The target is the ribonuclease P protein component from an Anaerolineae bacterium.

Target sequence: MRRDWRLRRRADFQRLRLNGRTVRLPTLVLSLIGNGSEQNRYGVIVSKQIGGAVVRNRVRRRLREVLRMLHPYLKTGFDMALIARVGIVERPYAELQRTVIELTRRAGLLQESML

Starting nanobody binder, numbered sequentially along its chain: EVQLQASGGGLVQAGGSLRLSCAASRSLRGFPVSGWYRQAPGKQRELVASILLAALTKYPDSVKGRFAISRDNAENTVYLQMNSLKPEDTAVYYCNTRKSRTDQFWGQGTQVTVSS

In silico complex, binder last:
Amino acid sequence: MRRDWRLRRRADFQRLRLNGRTVRLPTLVLSLIGNGSEQNRYGVIVSKQIGGAVVRNRVRRRLREVLRMLHPYLKTGFDMALIARVGIVERPYAELQRTVIELTRRAGLLQESML
Amino acid sequence: EVQLQASGGGLVQAGGSLRLSCAASRSLRGFPVSGWYRQAPGKQRELVASILLAALTKYPDSVKGRFAISRDNAENTVYLQMNSLKPEDTAVYYCNTRKSRTDQFWGQGTQVTVSS
């Protein structure tokens, strides 16, 4: 995932947590807020409850890859974060894809006219 | 890049079925959207099915309920199952896969002819 697509600053994550809208599924939560620019920025939050560092990095890598693939098909102008829940570790990659797609669709982020 | 080979077309009686296949020369994992389009003589090319990853499908009303797109990443193949075929479904069918709106690749067409 490109550096200019990443949420990096603690303040950006805090703004998203405090003021963002959330869409929830059992293993994954999407938080989003408008950012006033033309560029989407993405974060992935994986708590220590998910597992050790190797497990958490694998979860981050897989979710970032799905976001990278969807990026051309998402509305622009949003900061967003995927927040992983405990049940996500054992999920096949295809199920991760379906879950992220459904969250973005419910959030109104998916540009379905581009499909 | 990627080359797409469409096959499975032919002549079929109205009410019949055909299954089109679109084989990719490399992994489709880098191409989030795949689709099938058709073009009849004298008409513009139109979308008949699209699929985002192996999950979200989209169809125009003219084929909804009769056509089904699917994608098999292990076989690097996109399928179109066409049921309850009508003479107005007669066209050249093209498959397509995309990284983005502007970064896309087309297969050669396969002719589908539906006789009354």

All structures and binding changes described here are computational predictions, not experimental observations.

## Variant 1: P32R

Q: Binder Pro32, in the CDR1 loop, rests against target Met69 and Tyr73. Is P32R likely to make the binder stickier?

A: No, likely less sticky. Arginine keeps those contacts, reaches target Pro72 and hydrogen-bonds to the backbone of Arg68 and Met69, but its positive charge lies near that of Arg68. Repulsion, or the loss of proline's rigidity, may outweigh the gains. The starting design remains the parent sequence, on which the next variant is built.

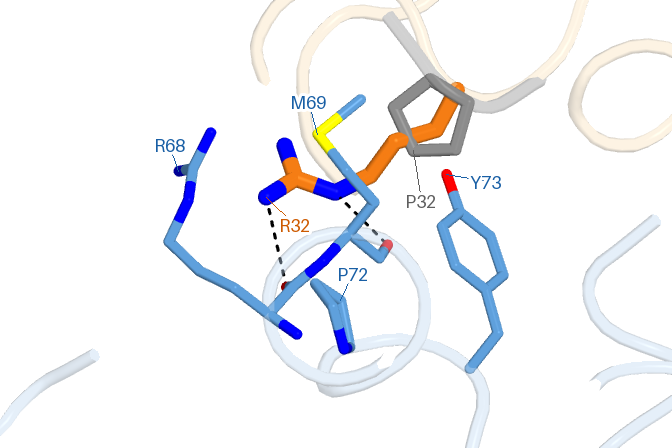
P32R beside target Arg68, Met69, Pro72 and Tyr73, with the old side chain gray, the new one orange and target residues blue. Here and below, any dashes link polar atoms that lie close in one sampled model; the description keeps to bonds found in a majority of the models.

## Variant 2: S100L

Q: Binder Ser100, in CDR3, only grazes target Pro72 and Tyr73. Does S100L weaken the interaction?

A: Yes, it is predicted to weaken, so serine stays. Leucine settles against Pro72, and binder Arg29 gains a salt bridge to target Glu65, while binder Lys58 loses its hydrogen bond to the backbone of target Glu112. These mixed shifts offer no clear explanation.

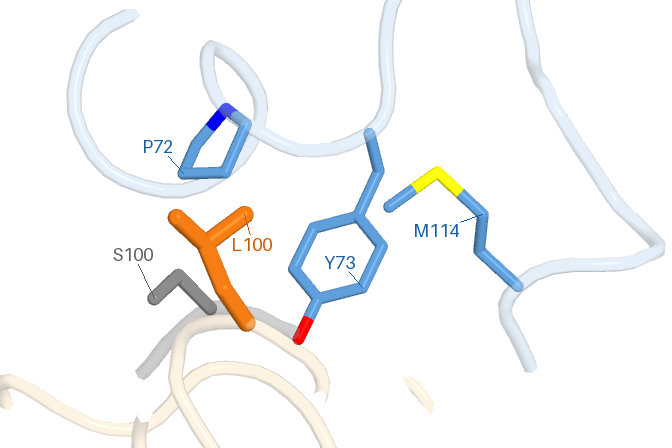
S100L with target Pro72, Tyr73 and Met114.

## Variant 3: P32I

Q: If we introduce P32I, replacing the binder proline that meets target Met69 and Tyr73, should we expect improvement?

A: No, expect a steep decline, and proline stays. Isoleucine touches the same residues, so contacts do not explain the loss. Proline's ring restricts the backbone and may hold CDR1 in a shape that neither isoleucine nor arginine supports.

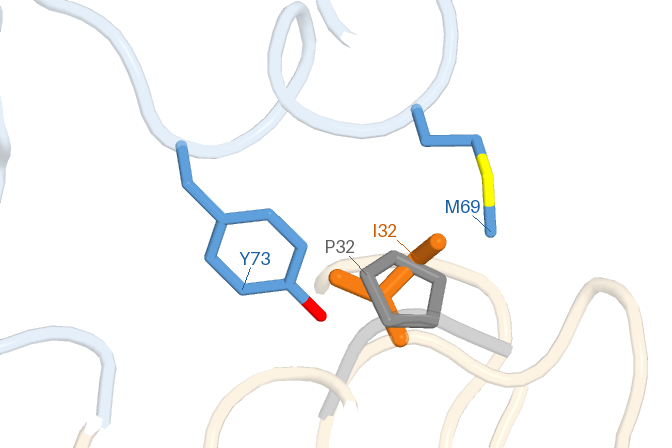
P32I with target Met69 and Tyr73.

## Variant 4: G30I

Q: Binder Gly30, in CDR1, just brushes target Met69. Would binding be better or worse after G30I?

A: Neither, it is predicted to be similar, and the change is not kept. Isoleucine also only brushes Met69, so its added hydrophobic surface probably finds little to cover.

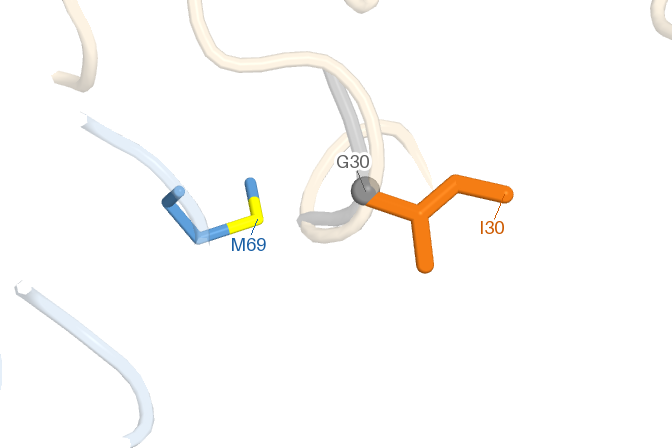
G30I with target Met69.

## Variant 5: G30A/R98F

Q: Binder Gly30 lies at the edge of target Met69, and binder Arg98, in CDR3, hydrogen-bonds to the backbone of target Met114. Is G30A/R98F likely to make the binder stickier?

A: No, likely far less sticky, and both changes are dropped. Alanine still hardly meets Met69. Phenylalanine's side chain cannot donate the hydrogen bond and only skims target Tyr73, and binder Lys58 loses its bond to target Glu112. Losing arginine is a plausible cause, though the pair does not isolate it.

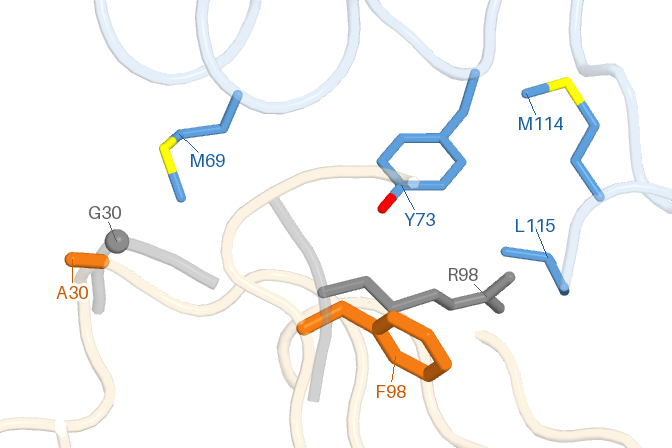
G30A/R98F with target Met69, Tyr73, Met114 and Leu115.

## Variant 6: A55V

Q: Binder Ala55, in CDR2, sits against the target's own Arg98, on a helix. Does A55V weaken the interaction?

A: No, the predicted interaction tightens, and this becomes the parent sequence. Valine keeps that contact and adds target Ile101, while binder Leu53 now reaches target Leu70. The two extra methyl groups probably fill out a hydrophobic patch along the helix.

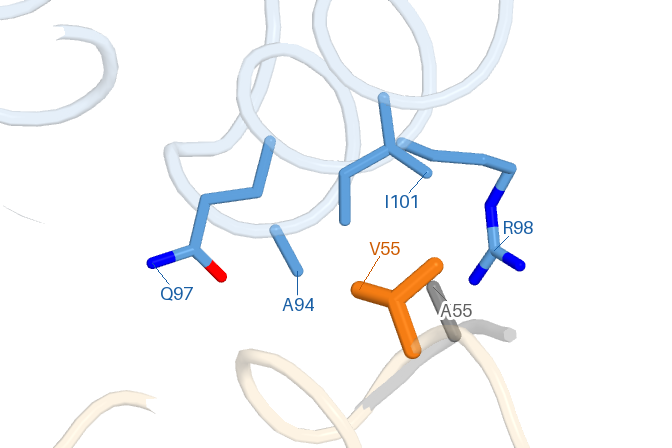
A55V with target Ala94, Gln97, Arg98 and Ile101.

## Variant 7: L56I

Q: Binder Leu56, in CDR2, leans on target Ile101 and Arg105. If we introduce L56I, should we expect improvement?

A: No, expect a decline, so leucine stays. Isoleucine keeps both partners, though binder Lys58 loses its bond to target Glu112. The cause is unclear, but branching closer to the backbone may suit this loop less well.

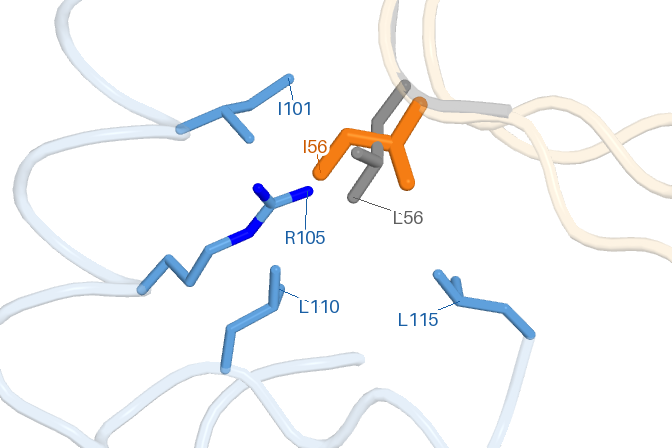
L56I with target Ile101, Arg105, Leu110 and Leu115.

## Variant 8: F31L/R101P

Q: Binder Phe31 grazes target Met69, and binder Arg101, in CDR3, lies against target Met114. Would binding be better or worse after F31L/R101P?

A: Better, by prediction, and both changes enter the parent sequence. Leu31 remains marginal, while Pro101 keeps Met114 and adds target Pro72 and Tyr73. The backbone of binder Ser100 also gains a hydrogen bond to Tyr73. Proline may shape CDR3 to fit this target loop, although neither change is tested alone.

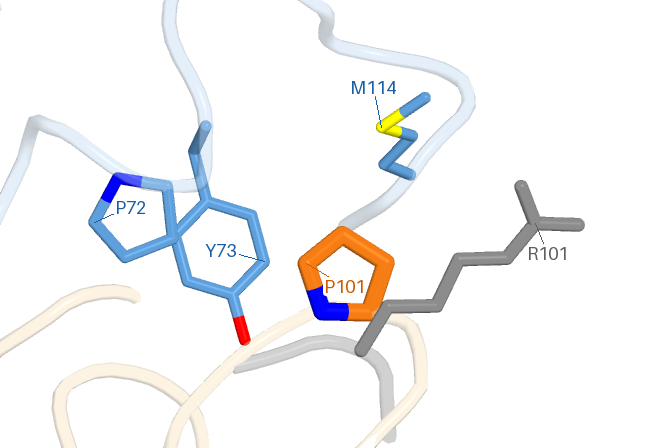
R101P with target Pro72, Tyr73 and Met114.

## Variant 9: L52P/V55T

Q: In the binder's CDR2, Leu52 nestles among target Leu70, Ile101, Leu110 and Leu115, and Val55 meets target Arg98 and Ile101. Is L52P/V55T likely to make the binder stickier?

A: No, likely far less sticky, and the parent sequence stands. The model cannot place this variant reliably, so its contacts are unknown. Proline could distort CDR2 and vacate the hydrophobic cluster, while threonine puts a polar hydroxyl where a methyl sat. Either or both may be responsible.

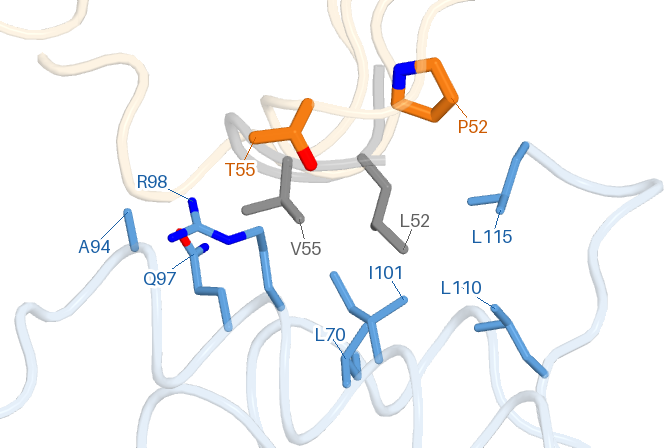
L52P/V55T with target Leu70, Arg98, Ile101, Leu110, Leu115 and neighbors.

## Variant 10: L28I

Q: Binder Leu28, in CDR1, makes no lasting contact with the target. Does L28I weaken the interaction?

A: No, the modelled interaction is essentially unaffected, and the change is set aside. Isoleucine also stays off the target, which probably explains the tolerance. Binder Leu56 picks up target Arg105 without evident benefit.

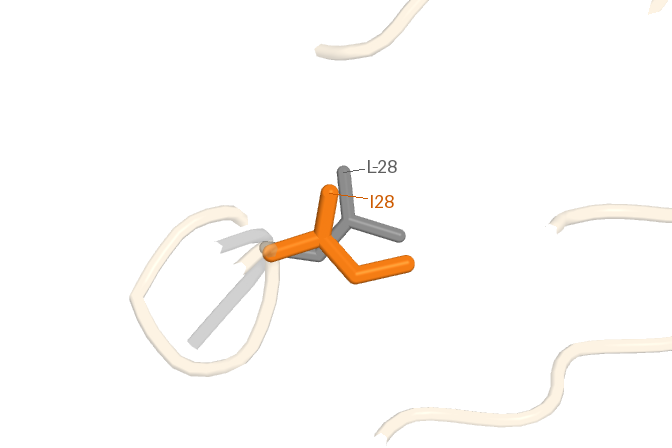
L28I, with no target residue near enough to show.

## Variant 11: L52Y

Q: Binder Leu52 contacts the cluster of target Leu70, Ile101, Leu110 and Leu115. If we introduce L52Y, should we expect improvement?

A: No, expect a large decline, and leucine is retained. Tyrosine trades Leu110 for target Tyr73. Binder Leu56 shifts from target Ile101 to Leu115, and binder Ser100 loses its backbone bond to Tyr73. A bulky ring with a polar tip seems to fit this aliphatic site poorly and to disturb neighboring contacts.

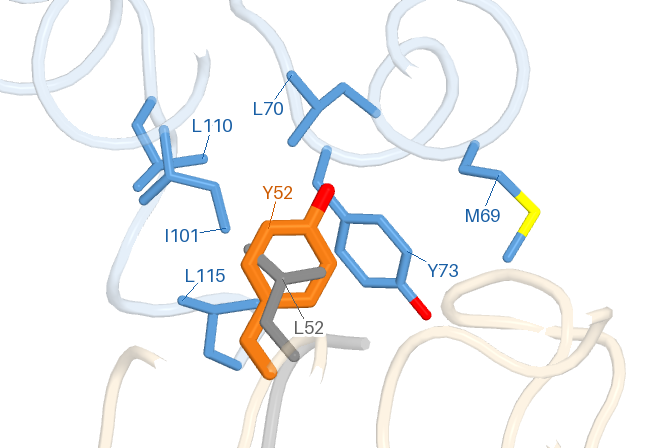
L52Y with target Met69, Leu70, Tyr73, Ile101, Leu110 and Leu115.

## Variant 12: A54S

Q: Binder Ala54, in CDR2, has no consistent partner on the target. Would binding be better or worse after A54S?

A: Neither, it is expected to be similar, and alanine stays. Serine only skims target Gln97, so its hydroxyl apparently adds little.

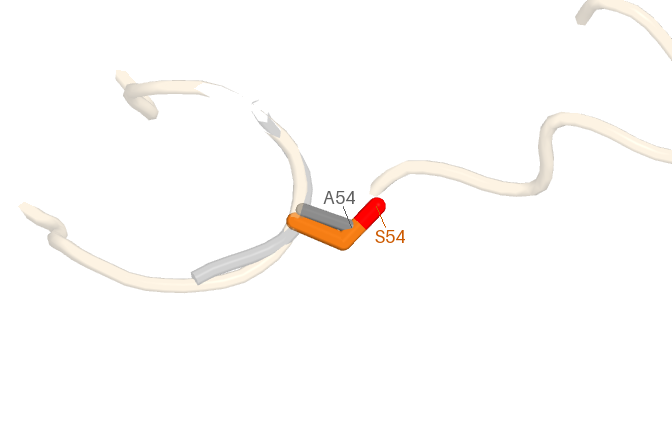
A54S, with no target residue close enough to draw.

## Variant 13: P32F/K99V

Q: Binder Pro32 rests on target Met69 and Tyr73, while binder Lys99, in CDR3, brushes target Pro72 and Tyr73. Is P32F/K99V likely to make the binder stickier?

A: No, likely much less sticky, and neither change is kept. Phe32 has no stable hold on the target, and Val99 only grazes Tyr73. Binder Val33 gains target Leu115, but binder Leu52 loses target Leu70, and binder Ser100 loses both Pro72 and its bond to Tyr73. This fits a loop-shaping role for Pro32, though K99V may contribute.

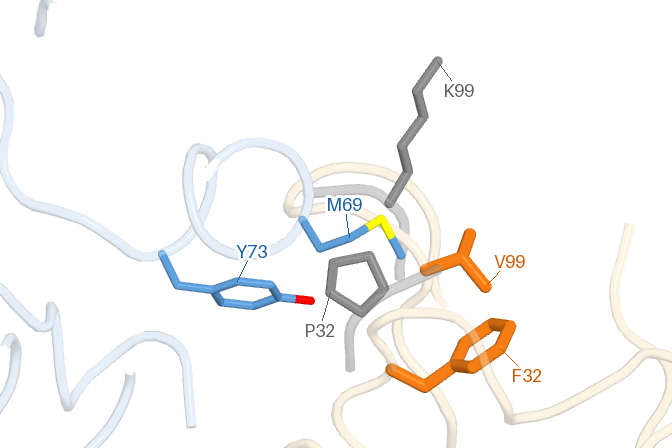
P32F/K99V with target Met69 and Tyr73.

## Variant 14: G30T/L53M

Q: Binder Gly30 skims target Met69, and binder Leu53, in CDR2, spans target Met69, Leu70, Gln97 and Ile101. Does G30T/L53M weaken the interaction?

A: No, it is predicted to be essentially unaffected, and the parent sequence stands. Thr30 stays peripheral, while Met53 gives up Ile101 but keeps the other partners. Long, flexible and hydrophobic, methionine appears to be a fair stand-in for leucine.

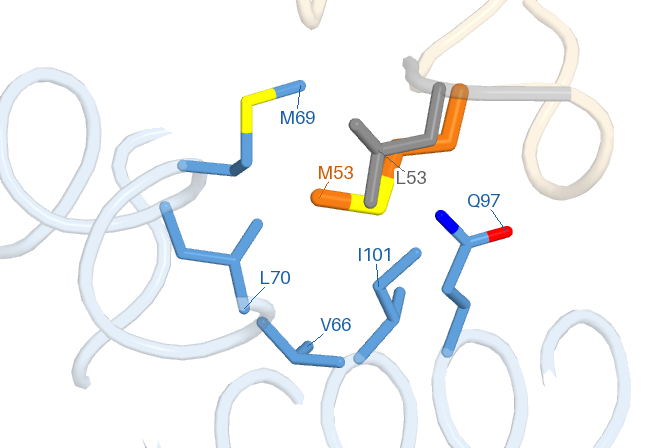
L53M with target Val66, Met69, Leu70, Gln97 and Ile101.

## Variant 15: L31F/T57P

Q: Binder Leu31 scarcely meets target Met69, and binder Thr57, in CDR2, has no regular target contact. If we introduce L31F/T57P, should we expect improvement?

A: Yes, improvement is expected, and this becomes the parent sequence. The restored Phe31 still only grazes Met69, and Pro57 stays off the target. Binder Val55 gains target Ala94, while it and binder Leu56 both lose target Ile101. These contacts do not explain the gain. Proline might stiffen CDR2 favorably, but its effect cannot be separated from that of L31F.

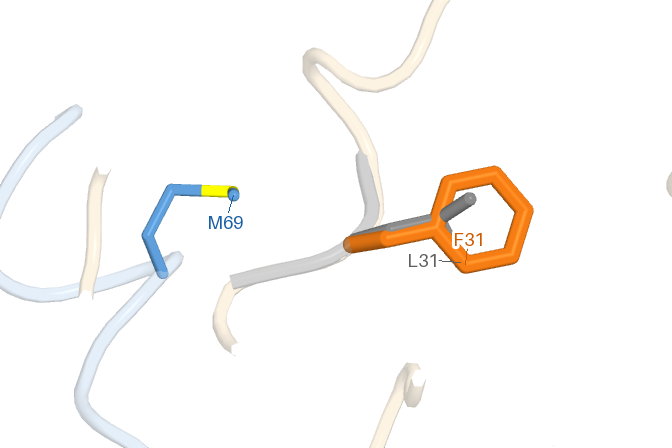
L31F with target Met69.

## Variant 16: G30S/L53V

Q: Binder Gly30 brushes target Met69, and binder Leu53 touches target Met69, Leu70, Gln97 and Ile101. Would binding be better or worse after G30S/L53V?

A: Worse, according to the prediction, so both changes are dropped. Ser30 has no lasting contact, and Val53 loses Leu70 and Ile101. Binder Val33 gains target Leu115, and binder Val55 swaps target Ala94 for Ile101. Valine may be too short to reach Leu70, which methionine retains, though G30S could also matter.

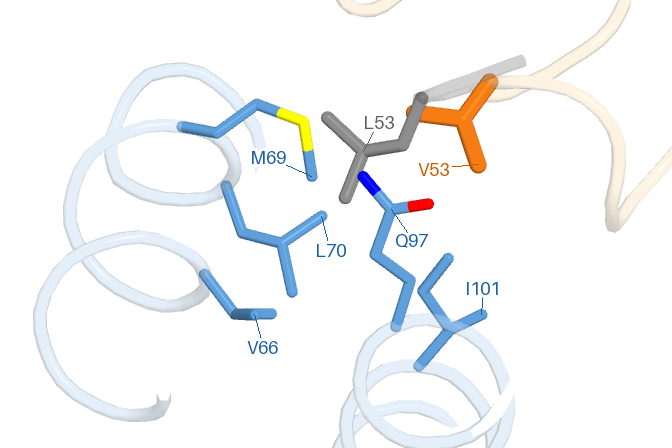
L53V with target Val66, Met69, Leu70, Gln97 and Ile101.

## Variant 17: K58T

Q: Binder Lys58, in CDR2, hydrogen-bonds to the backbone of target Glu112. Is K58T likely to make the binder stickier?

A: No, likely unchanged, and lysine stays. Threonine loses the bond and finds no replacement. The bond therefore seems dispensable, and its loss is unlikely to explain the declines in earlier variants.

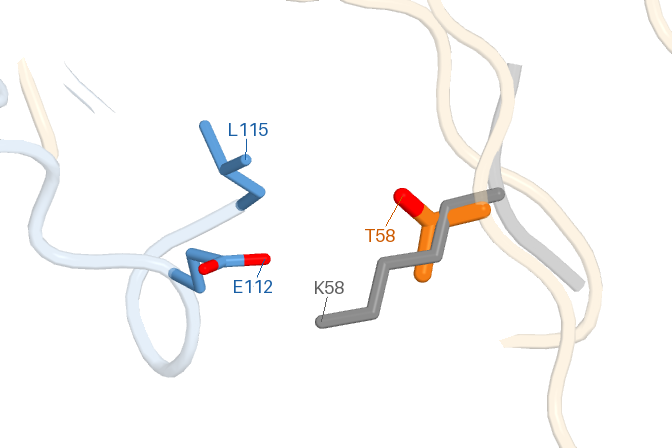
K58T with target Glu112 and Leu115.

## The final design

The best design overall carries A55V/T57P/R101P and is predicted to bind far better than the starting nanobody, with a confidently modelled interface.

Final sequence: EVQLQASGGGLVQAGGSLRLSCAASRSLRGFPVSGWYRQAPGKQRELVASILLAVLPKYPDSVKGRFAISRDNAENTVYLQMNSLKPEDTAVYYCNTRKSPTDQFWGQGTQVTVSS

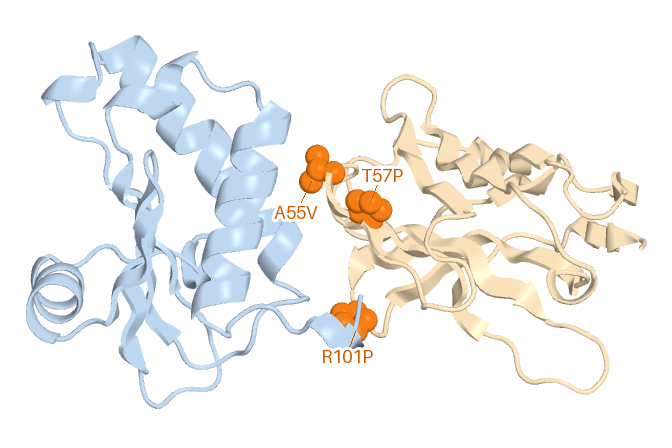
The whole final complex, with the target pale blue, the binder pale orange and side chains that differ from the start as orange spheres.

## What this target wants from a binder

The predictions favor aliphatic side chains in CDR2. Binder Leu52 fits among target Leu70, Ile101, Leu110 and Leu115. Binder position 53 seems to need the reach of leucine or methionine to meet target Leu70. Valine is preferred to alanine at position 55, against target Arg98, and leucine to isoleucine at position 56.

Around this core, the favored binder has Pro32 against target Met69 and Tyr73, with binder Val33 also on Tyr73. In CDR3, Pro101 meets target Pro72, Tyr73 and Met114, the Ser100 backbone bonds to target Tyr73, and binder Arg98 bonds to the backbone of target Met114. Support for binder Pro57, Arg98 and Pro101 comes only from paired changes.

The predictions argue against replacing binder Pro32, putting tyrosine at 52 or putting leucine at 100. Less directly, they disfavor proline at 52, valine at 53 and phenylalanine at 98. The single changes at binder positions 28, 30, 54 and 58 make little difference. Side-chain fit and loop shape appear to matter more here than simply adding contacts.